# Shaping a helical minibinder against a hemerythrin-like protein

The target is a hemerythrin-like domain-containing protein from Hyphomicrobiales, possibly a single domain of it: MKIEQVIMSEDNVIPLPHAAGKDIESVCSKLLVHHDEQIVLCDRLEEVADELPALSDTQMCLSLARQIHPMIRAAHEYEEKTLFPLLMTTDNVDDTLKSTVERLRYEHWEDESFADEVADAMIRFVTDRASSNAETLAYMLRGFFEGLRRHIAFEREHIVPLLCKVRKACP

The starting design is a minibinder of 65 residues: MSEDDRQLAESLEKIARAVERRIRFVESRPPDGESGRRAKEQVLEELRRELAELRAALAEVRRRR

Predicted starting complex, target first:
Amino acid sequence: MKIEQVIMSEDNVIPLPHAAGKDIESVCSKLLVHHDEQIVLCDRLEEVADELPALSDTQMCLSLARQIHPMIRAAHEYEEKTLFPLLMTTDNVDDTLKSTVERLRYEHWEDESFADEVADAMIRFVTDRASSNAETLAYMLRGFFEGLRRHIAFEREHIVPLLCKVRKACP
Amino acid sequence: MSEDDRQLAESLEKIARAVERRIRFVESRPPDGESGRRAKEQVLEELRRELAELRAALAEVRRRR
Repeated sequence: MKIEQVIMSEDNVIPLPHAAGKDIESVCSKLLVHHDEQIVLCDRLEEVADELPALSDTQMCLSLARQIHPMIRAAHEYEEKTLFPLLMTTDNVDDTLKSTVERLRYEHWEDESFADEVADAMIRFVTDRASSNAETLAYMLRGFFEGLRRHIAFEREHIVPLLCKVRKACP
Repeated sequence: MSEDDRQLAESLEKIARAVERRIRFVESRPPDGESGRRAKEQVLEELRRELAELRAALAEVRRRR
């Protein structure tokens, strides 16, 4: 039937129409920009955690809390929709790479959930101090930003070099 | 128990519940193949180890009456 659409050919609906070398450099550059943005986020969250139980700039804290999930989600969506498919079209896909990509997808989901928990805790600490506990918030902040730093470090150590191998030396 | 111990127990309870929510979230995501199944179990094992440590710390604080 829609085989019909042999004209449309399922084989021709490749989700990666731009696997040229320049596109790979663009993908790597975008990943690094996302990483840098998240590193800045981690540094700002660490400043909040280091100040607790004091919180001198509550408006900055609320603004920061609202940025966490959108920033993380944008990075993850880029990786899942663009980066991971590109890696999976290389001739060197093996069980190790497949397992690594799946591990990263689970870490993305975990970090997004954790981002919501951290943001909610930050907002409650500012808006309902009596129901909040500074030690709890500090522990959550450190768990989150240290985990995110490890996630980024793993990608820079193990994923970025794979992109460089697909392209001629990408220093 | 002392006031410091009470505050610590309260904090540990809240943190443990956050970890429990994250475990449930990861559990709800279906794996993709055997590689995905292995990856999911690794992430869950790490979270469950963290939860066990929190629960042990909580139990220790509660014994300090």

The site is mostly helical. One stretch of the target presents the charged residues Lys98, Glu102, Arg103, Glu110 and Glu117, interspersed with the aromatic rings of Tyr106, Trp109 and Phe114. A neighbouring patch adds Thr136, Tyr139 and the loop residue Asn133. The binder covers this surface with two helices and the loop between them. Helix 1 runs from target Asn133 toward Tyr106, and helix 2 returns from target Lys98 toward Glu110.

Every statement about binding here comes from scoring a predicted interface, so structures and outcomes alike are computed, not measured. Each round is compared with the reference, meaning the best design so far.

## Round 1: Ser35Thr + Ala39Gly

Ser35Thr + Ala39Gly is predicted to be harmful, and the starting design remains the reference. Both positions lie early in helix 2, where Ser35 rests against target Lys98 and Ser99, and Ala39 against target Glu102 and Arg103. The variant cannot be placed reliably on the target, so its contacts are unknown. Glycine removes a packing methyl group and loosens a helix, while threonine adds a branch close to the backbone. Either could contribute, and this pair does not separate them.

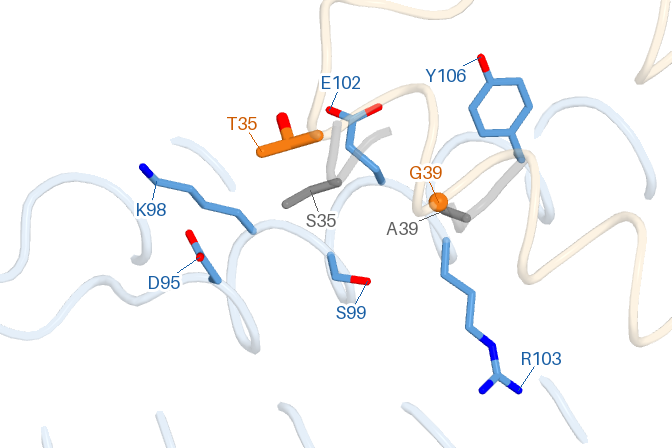
Ser35Thr + Ala39Gly near target Lys98, Ser99, Glu102 and Arg103, with old side chains in gray, new ones in orange and target residues in blue. The close-ups each come from a single predicted structure, whose polar contacts are dashed; the text counts only contacts that most of the models share.

## Round 2: Lys14Ala + Ser35Ala

With Lys14Ala + Ser35Ala, the design is predicted to bind better and becomes the reference. In helix 1, Lys14 only grazes target Ser131 and Thr136, and alanine keeps a faint contact with Thr136. In helix 2, Ala35 still lies against target Lys98 but no longer against Ser99. Binder Ile15 also loses its packing with target Thr136.

These contacts do not explain the gain. Alanine's strong preference for helices may play a part, but neither mutation can be credited alone.

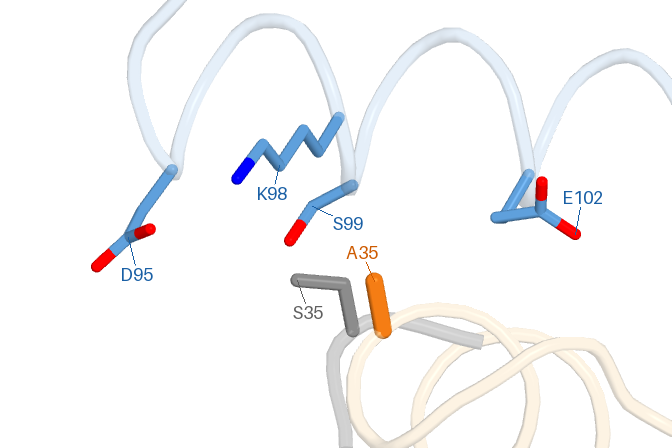
Ser35Ala beside target Asp95, Lys98, Ser99 and Glu102.

## Round 3: Ser11Glu

Ser11Glu is expected to hurt and is not kept. From helix 1, Ser11 forms hydrogen bonds to target Asn133 and Thr136 and also nestles against Thr136. Glutamate merely leans on Asn133, making neither bond. A short hydroxyl side chain appears to suit these nearby polar partners, whereas glutamate probably carries its charged end too far out.

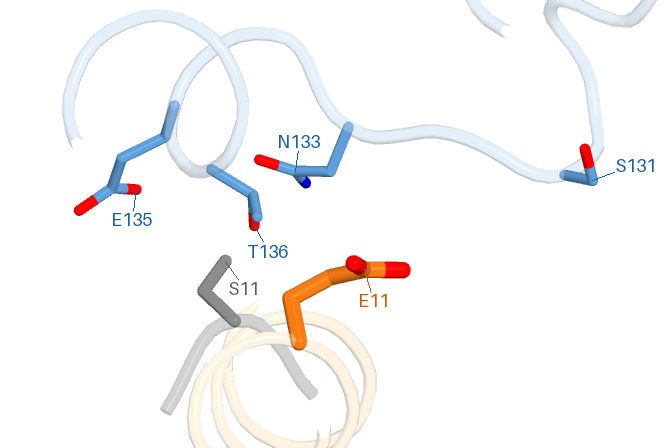
Ser11Glu with target Ser131, Asn133, Glu135 and Thr136.

## Round 4: Pro30Ile

Pro30Ile is predicted to be very harmful, so the reference stands. Pro30 sits in the binder's loop and makes only slight contact with target Tyr106 in the reference. With isoleucine, no dependable bound arrangement emerges. So small a contact hardly accounts for so large a loss. More likely, proline's restricted backbone helps shape the turn that positions the two helices.

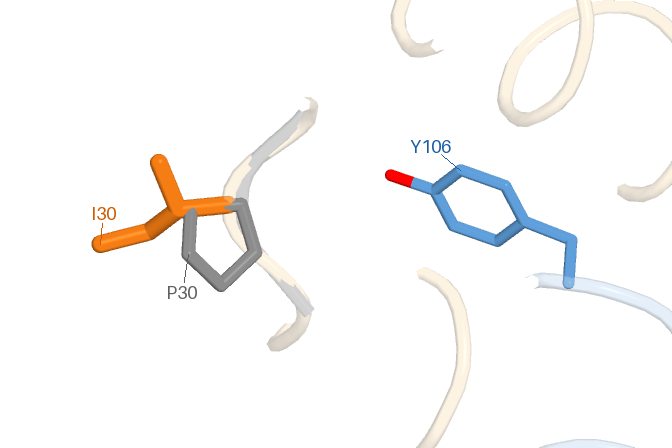
Pro30Ile near target Tyr106, with the variant superimposed on the reference pose.

## Round 5: Gly36Asn

The Gly36Asn variant is predicted to bind far worse and is set aside. Gly36, in helix 2, lies just within reach of target Glu102 and Tyr106. The variant's placement is too uncertain to show what asparagine does. A reasonable inference is that the helix passes so close to the target here that an added side chain crowds the interface. A glycine with little contact may be valuable for the room it leaves.

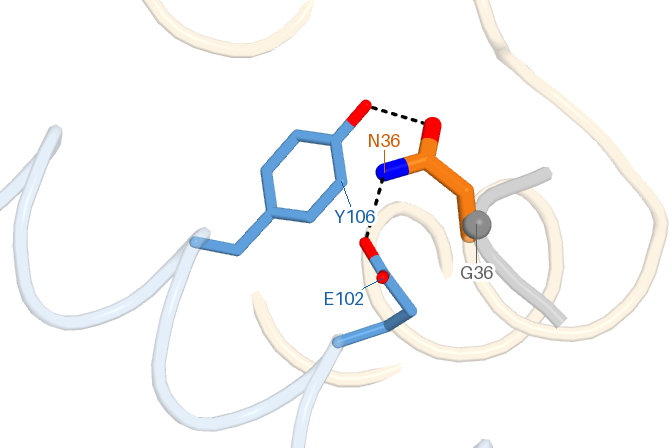
Gly36Asn next to target Glu102 and Tyr106.

## Round 6: Leu47Tyr

Leu47Tyr is expected to hurt badly, leaving the reference unchanged. Leu47 lies further along helix 2 and rests against target Glu110. The tyrosine variant yields no trustworthy model of the complex. Although its hydroxyl could in principle bond to a carboxylate, it sits at the end of a large, rigid ring that may not fit the space available.

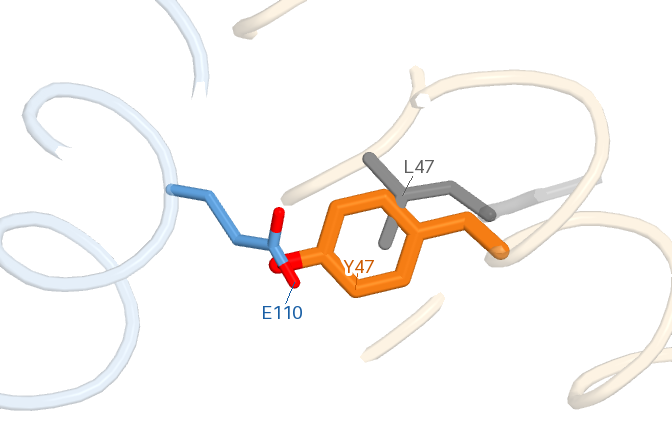
Leu47Tyr beside target Glu110.

## Round 7: Ala14Thr

Ala14Thr is predicted to be helpful and joins Ala35 in the new reference. Where alanine only brushes target Thr136, threonine packs against it. Threonine is ordinarily less favourable in a helix than alanine, so the added contact is the likelier source of the gain. The original lysine also made little contact here, which suggests that compact bulk near the backbone matters more than length.

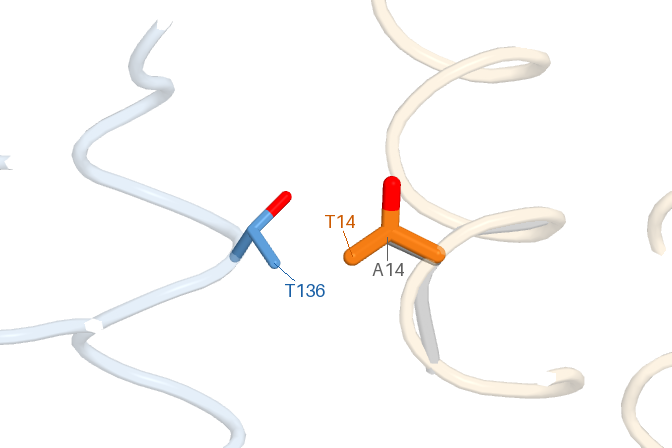
Ala14Thr beside target Thr136.

## Round 8: Ile15Val + Ala18Glu

Together, Ile15Val + Ala18Glu are predicted to be very harmful, and neither is carried forward. Both lie in helix 1. In the reference, Ile15 packs against target Thr136 and Tyr139, while the shorter valine only skims Tyr139 and Met140. Ala18 has marginal contact with target Glu117 and Met140, and its glutamate replacement presses against Phe114 and Glu117. Binder Ser11 also gains packing with target Thr136.

Two explanations are plausible and cannot be separated: valine gives up hydrophobic contact, and glutamate brings a negative charge up to another. New contacts need not be favourable ones.

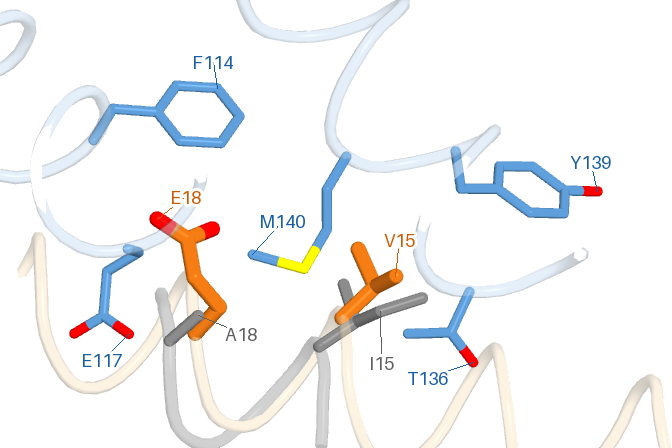
Ile15Val + Ala18Glu among target Phe114, Glu117, Thr136, Tyr139 and Met140.

## Round 9: Val43Arg

With Val43Arg, the design is predicted to bind much worse, so valine stays. Val43 projects from helix 2 to lie against target Arg103 and Tyr106. The arginine variant has no reliable docked position. Its long side chain probably overfills a space suited to valine, and its charge may be repelled by target Arg103, even with the acidic Glu110 nearby.

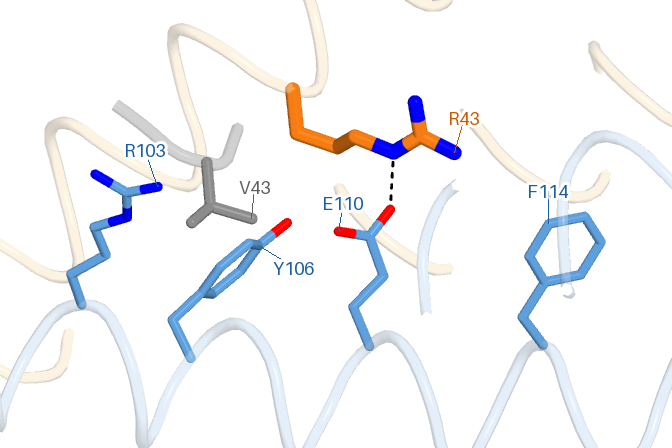
Val43Arg with target Arg103, Tyr106, Glu110 and Phe114.

## Round 10: Leu47Asn

Leu47Asn is expected to help, and the variant takes over as the reference. Leucine offers target Glu110 only a nonpolar surface, whereas asparagine, of broadly similar shape, donates a hydrogen bond to it. Set beside the tyrosine result, this suggests that the position favours a donor on a compact side chain.

The surroundings adjust too. Binder Ala18 now packs against target Glu117, and binder Val43 against Glu110. Binder Arg22 trades its salt bridge with Glu110 for simple packing and loses its packing with target Phe114. The predicted gain may reflect this whole rearrangement as well as the new bond.

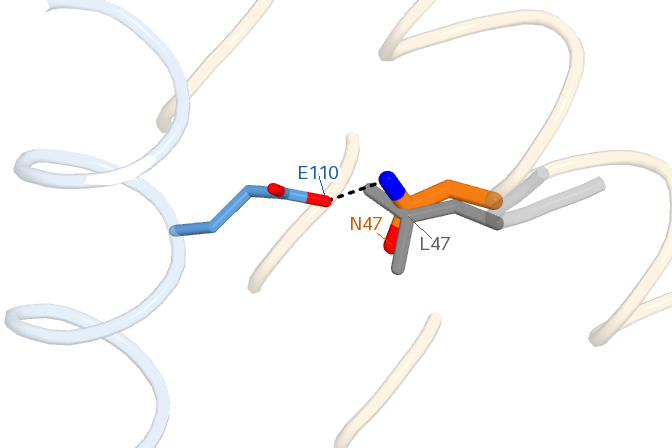
Leu47Asn beside target Glu110.

## Round 11: Val43Phe

Val43Phe is predicted to be strongly harmful and is dropped. Val43 now sits among target Arg103, Tyr106 and Glu110, and replacing it with phenylalanine leaves the binding geometry unresolved. Phenylalanine is hydrophobic and uncharged, yet it suffers a large predicted loss just as arginine does. Excess size is the simplest explanation that covers both.

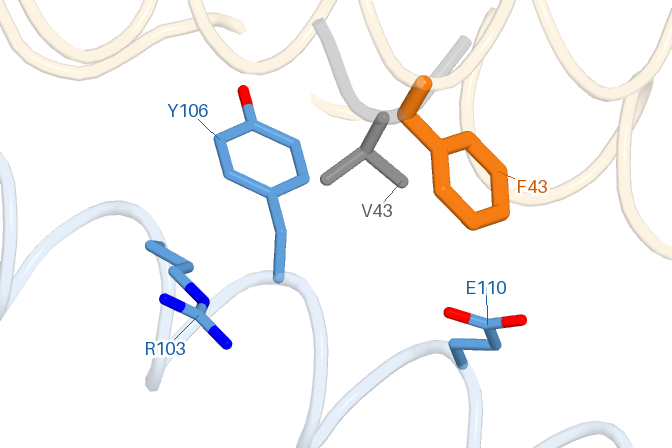
Val43Phe among target Arg103, Tyr106 and Glu110.

## Round 12: Gly33Thr

Gly33Thr is predicted to be harmless, but with no clear gain the reference is retained. This loop glycine has no consistent contact with the target, and threonine only just reaches target Glu102. Elsewhere, binder Asp32 is no longer close to the like charge of Glu102, and binder Ser11 loses its hydrogen bond to target Asn133. These changes may cancel, or each may be minor. Unlike position 36, position 33 seems to have room for a side chain.

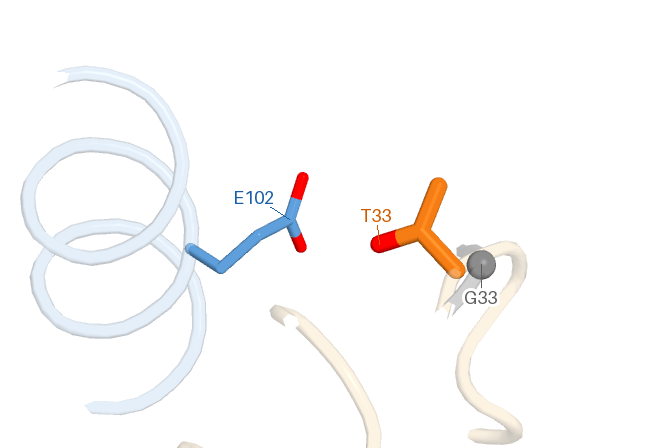
Gly33Thr near target Glu102.

## Round 13: Ile15Gln + Glu46Trp

Ile15Gln + Glu46Trp is expected to hurt severely, and the pair is discarded. In the reference, Ile15 lies against target Thr136 and Tyr139, while Glu46 in helix 2 forms a salt bridge with target Arg103. The variant's contacts cannot be read with any confidence. Glutamine puts a polar amide at a packing position, and tryptophan replaces a complementary charge with a bulky ring. Either or both could be responsible.

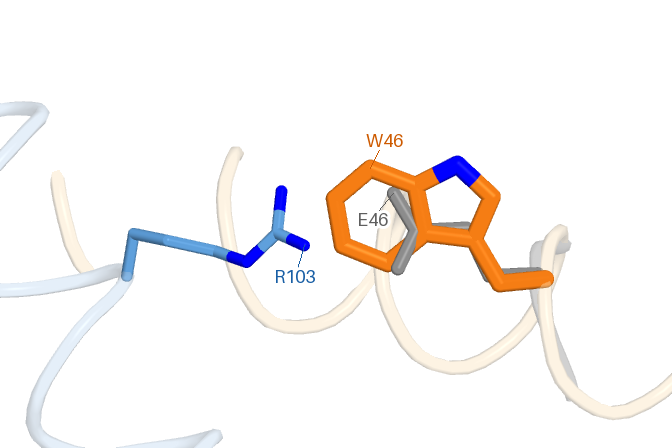
Glu46Trp near target Arg103, with the variant superimposed on the reference pose.

## Round 14: Lys40Val

The Lys40Val design is predicted to bind far worse, so lysine remains. Lys40, in helix 2, lies against target Tyr106, and the valine variant gives no convincing complex. Lysine's long hydrocarbon stem can pack along an aromatic ring, and its positive tip can interact with the ring face. Valine may be too short to do the same job, and it is also a poorer helix former.

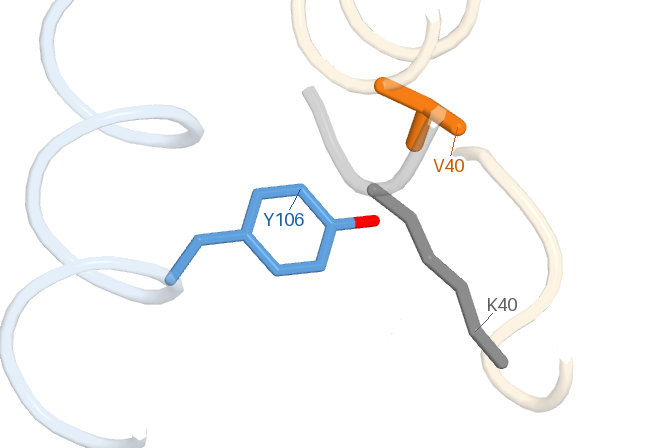
Lys40Val beside target Tyr106.

## Round 15: Asp32Glu

Asp32Glu is expected to make little difference and is not adopted. Both side chains place a negative charge from the binder's loop near target Glu102, so the extra length presumably leaves any repulsion in place. Binder Ser11 again loses its hydrogen bond to target Asn133 without a clear cost, suggesting that this bond alone counts for little.

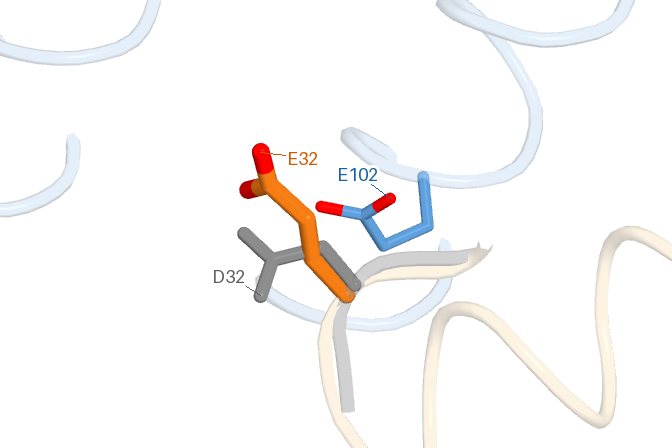
Asp32Glu near target Glu102.

## Round 16: Glu46Leu

Glu46Leu is predicted to be harmful, and the reference holds. Glutamate's salt bridge to target Arg103 disappears, and leucine finds no lasting contact in its place. The bond from binder Ser11 to target Asn133 is lost as well, but that also happens in two neutral rounds. Since leucine suits a helix well, the missing charge pair is the likeliest cause.

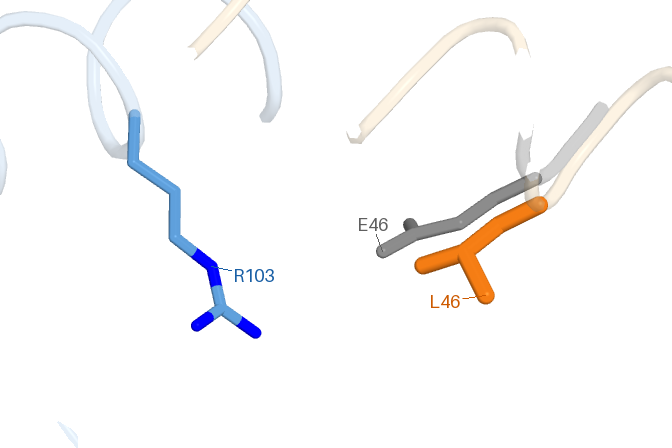
Glu46Leu beside target Arg103.

## The final design

The best design is the reference established in round 10: MSEDDRQLAESLETIARAVERRIRFVESRPPDGEAGRRAKEQVLEENRRELAELRAALAEVRRRR

It differs from the start by Lys14Thr + Ser35Ala + Leu47Asn, with position 14 passing through alanine on the way. It is predicted to bind far better than the starting design, and its interface is modelled with confidence.

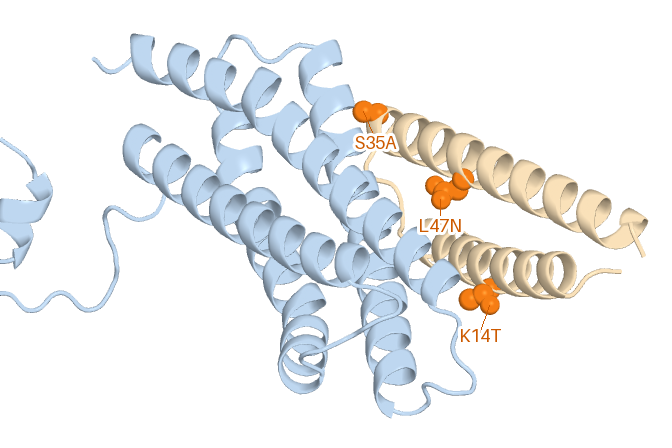
The whole final complex, with the target in pale blue, the binder in pale orange and the side chains of Thr14, Ala35 and Asn47 as orange spheres.

## What this target wants from a binder

Along helix 1, the predictions favour a small hydrogen-bonding residue at position 11 and threonine at 14, both facing target Thr136. They also support hydrophobic isoleucine at 15 against target Tyr139 and small, uncharged alanine at 18, although these two are changed only in paired mutations. In the final model, binder Gln7 bonds to target Asn133, binder Arg21 pairs with target Glu117, and binder Arg22, Phe25, Val26 and Arg29 cover the target from Tyr106 to Ser113. None of these is tested by mutation.

Along helix 2, the predictions favour a close fit around target Arg103 and Tyr106: glycine at 36, long-chained lysine at 40, compact valine at 43 and, less certainly, alanines at 35 and 39. The target's charges are best met by an acid at 46 for Arg103 and a small hydrogen-bond donor at 47 for Glu110. In the loop, proline is preferred at 30, while positions 32 and 33 tolerate the mutations tried.

The predictions argue against added bulk at 36 and 43, a large ring at 47, a short branched residue at 40, glutamate at 11, and giving up either Pro30 or the salt bridge at 46. Overall, they favour side chains that match the neighbouring chemistry while letting the helices lie close to the target.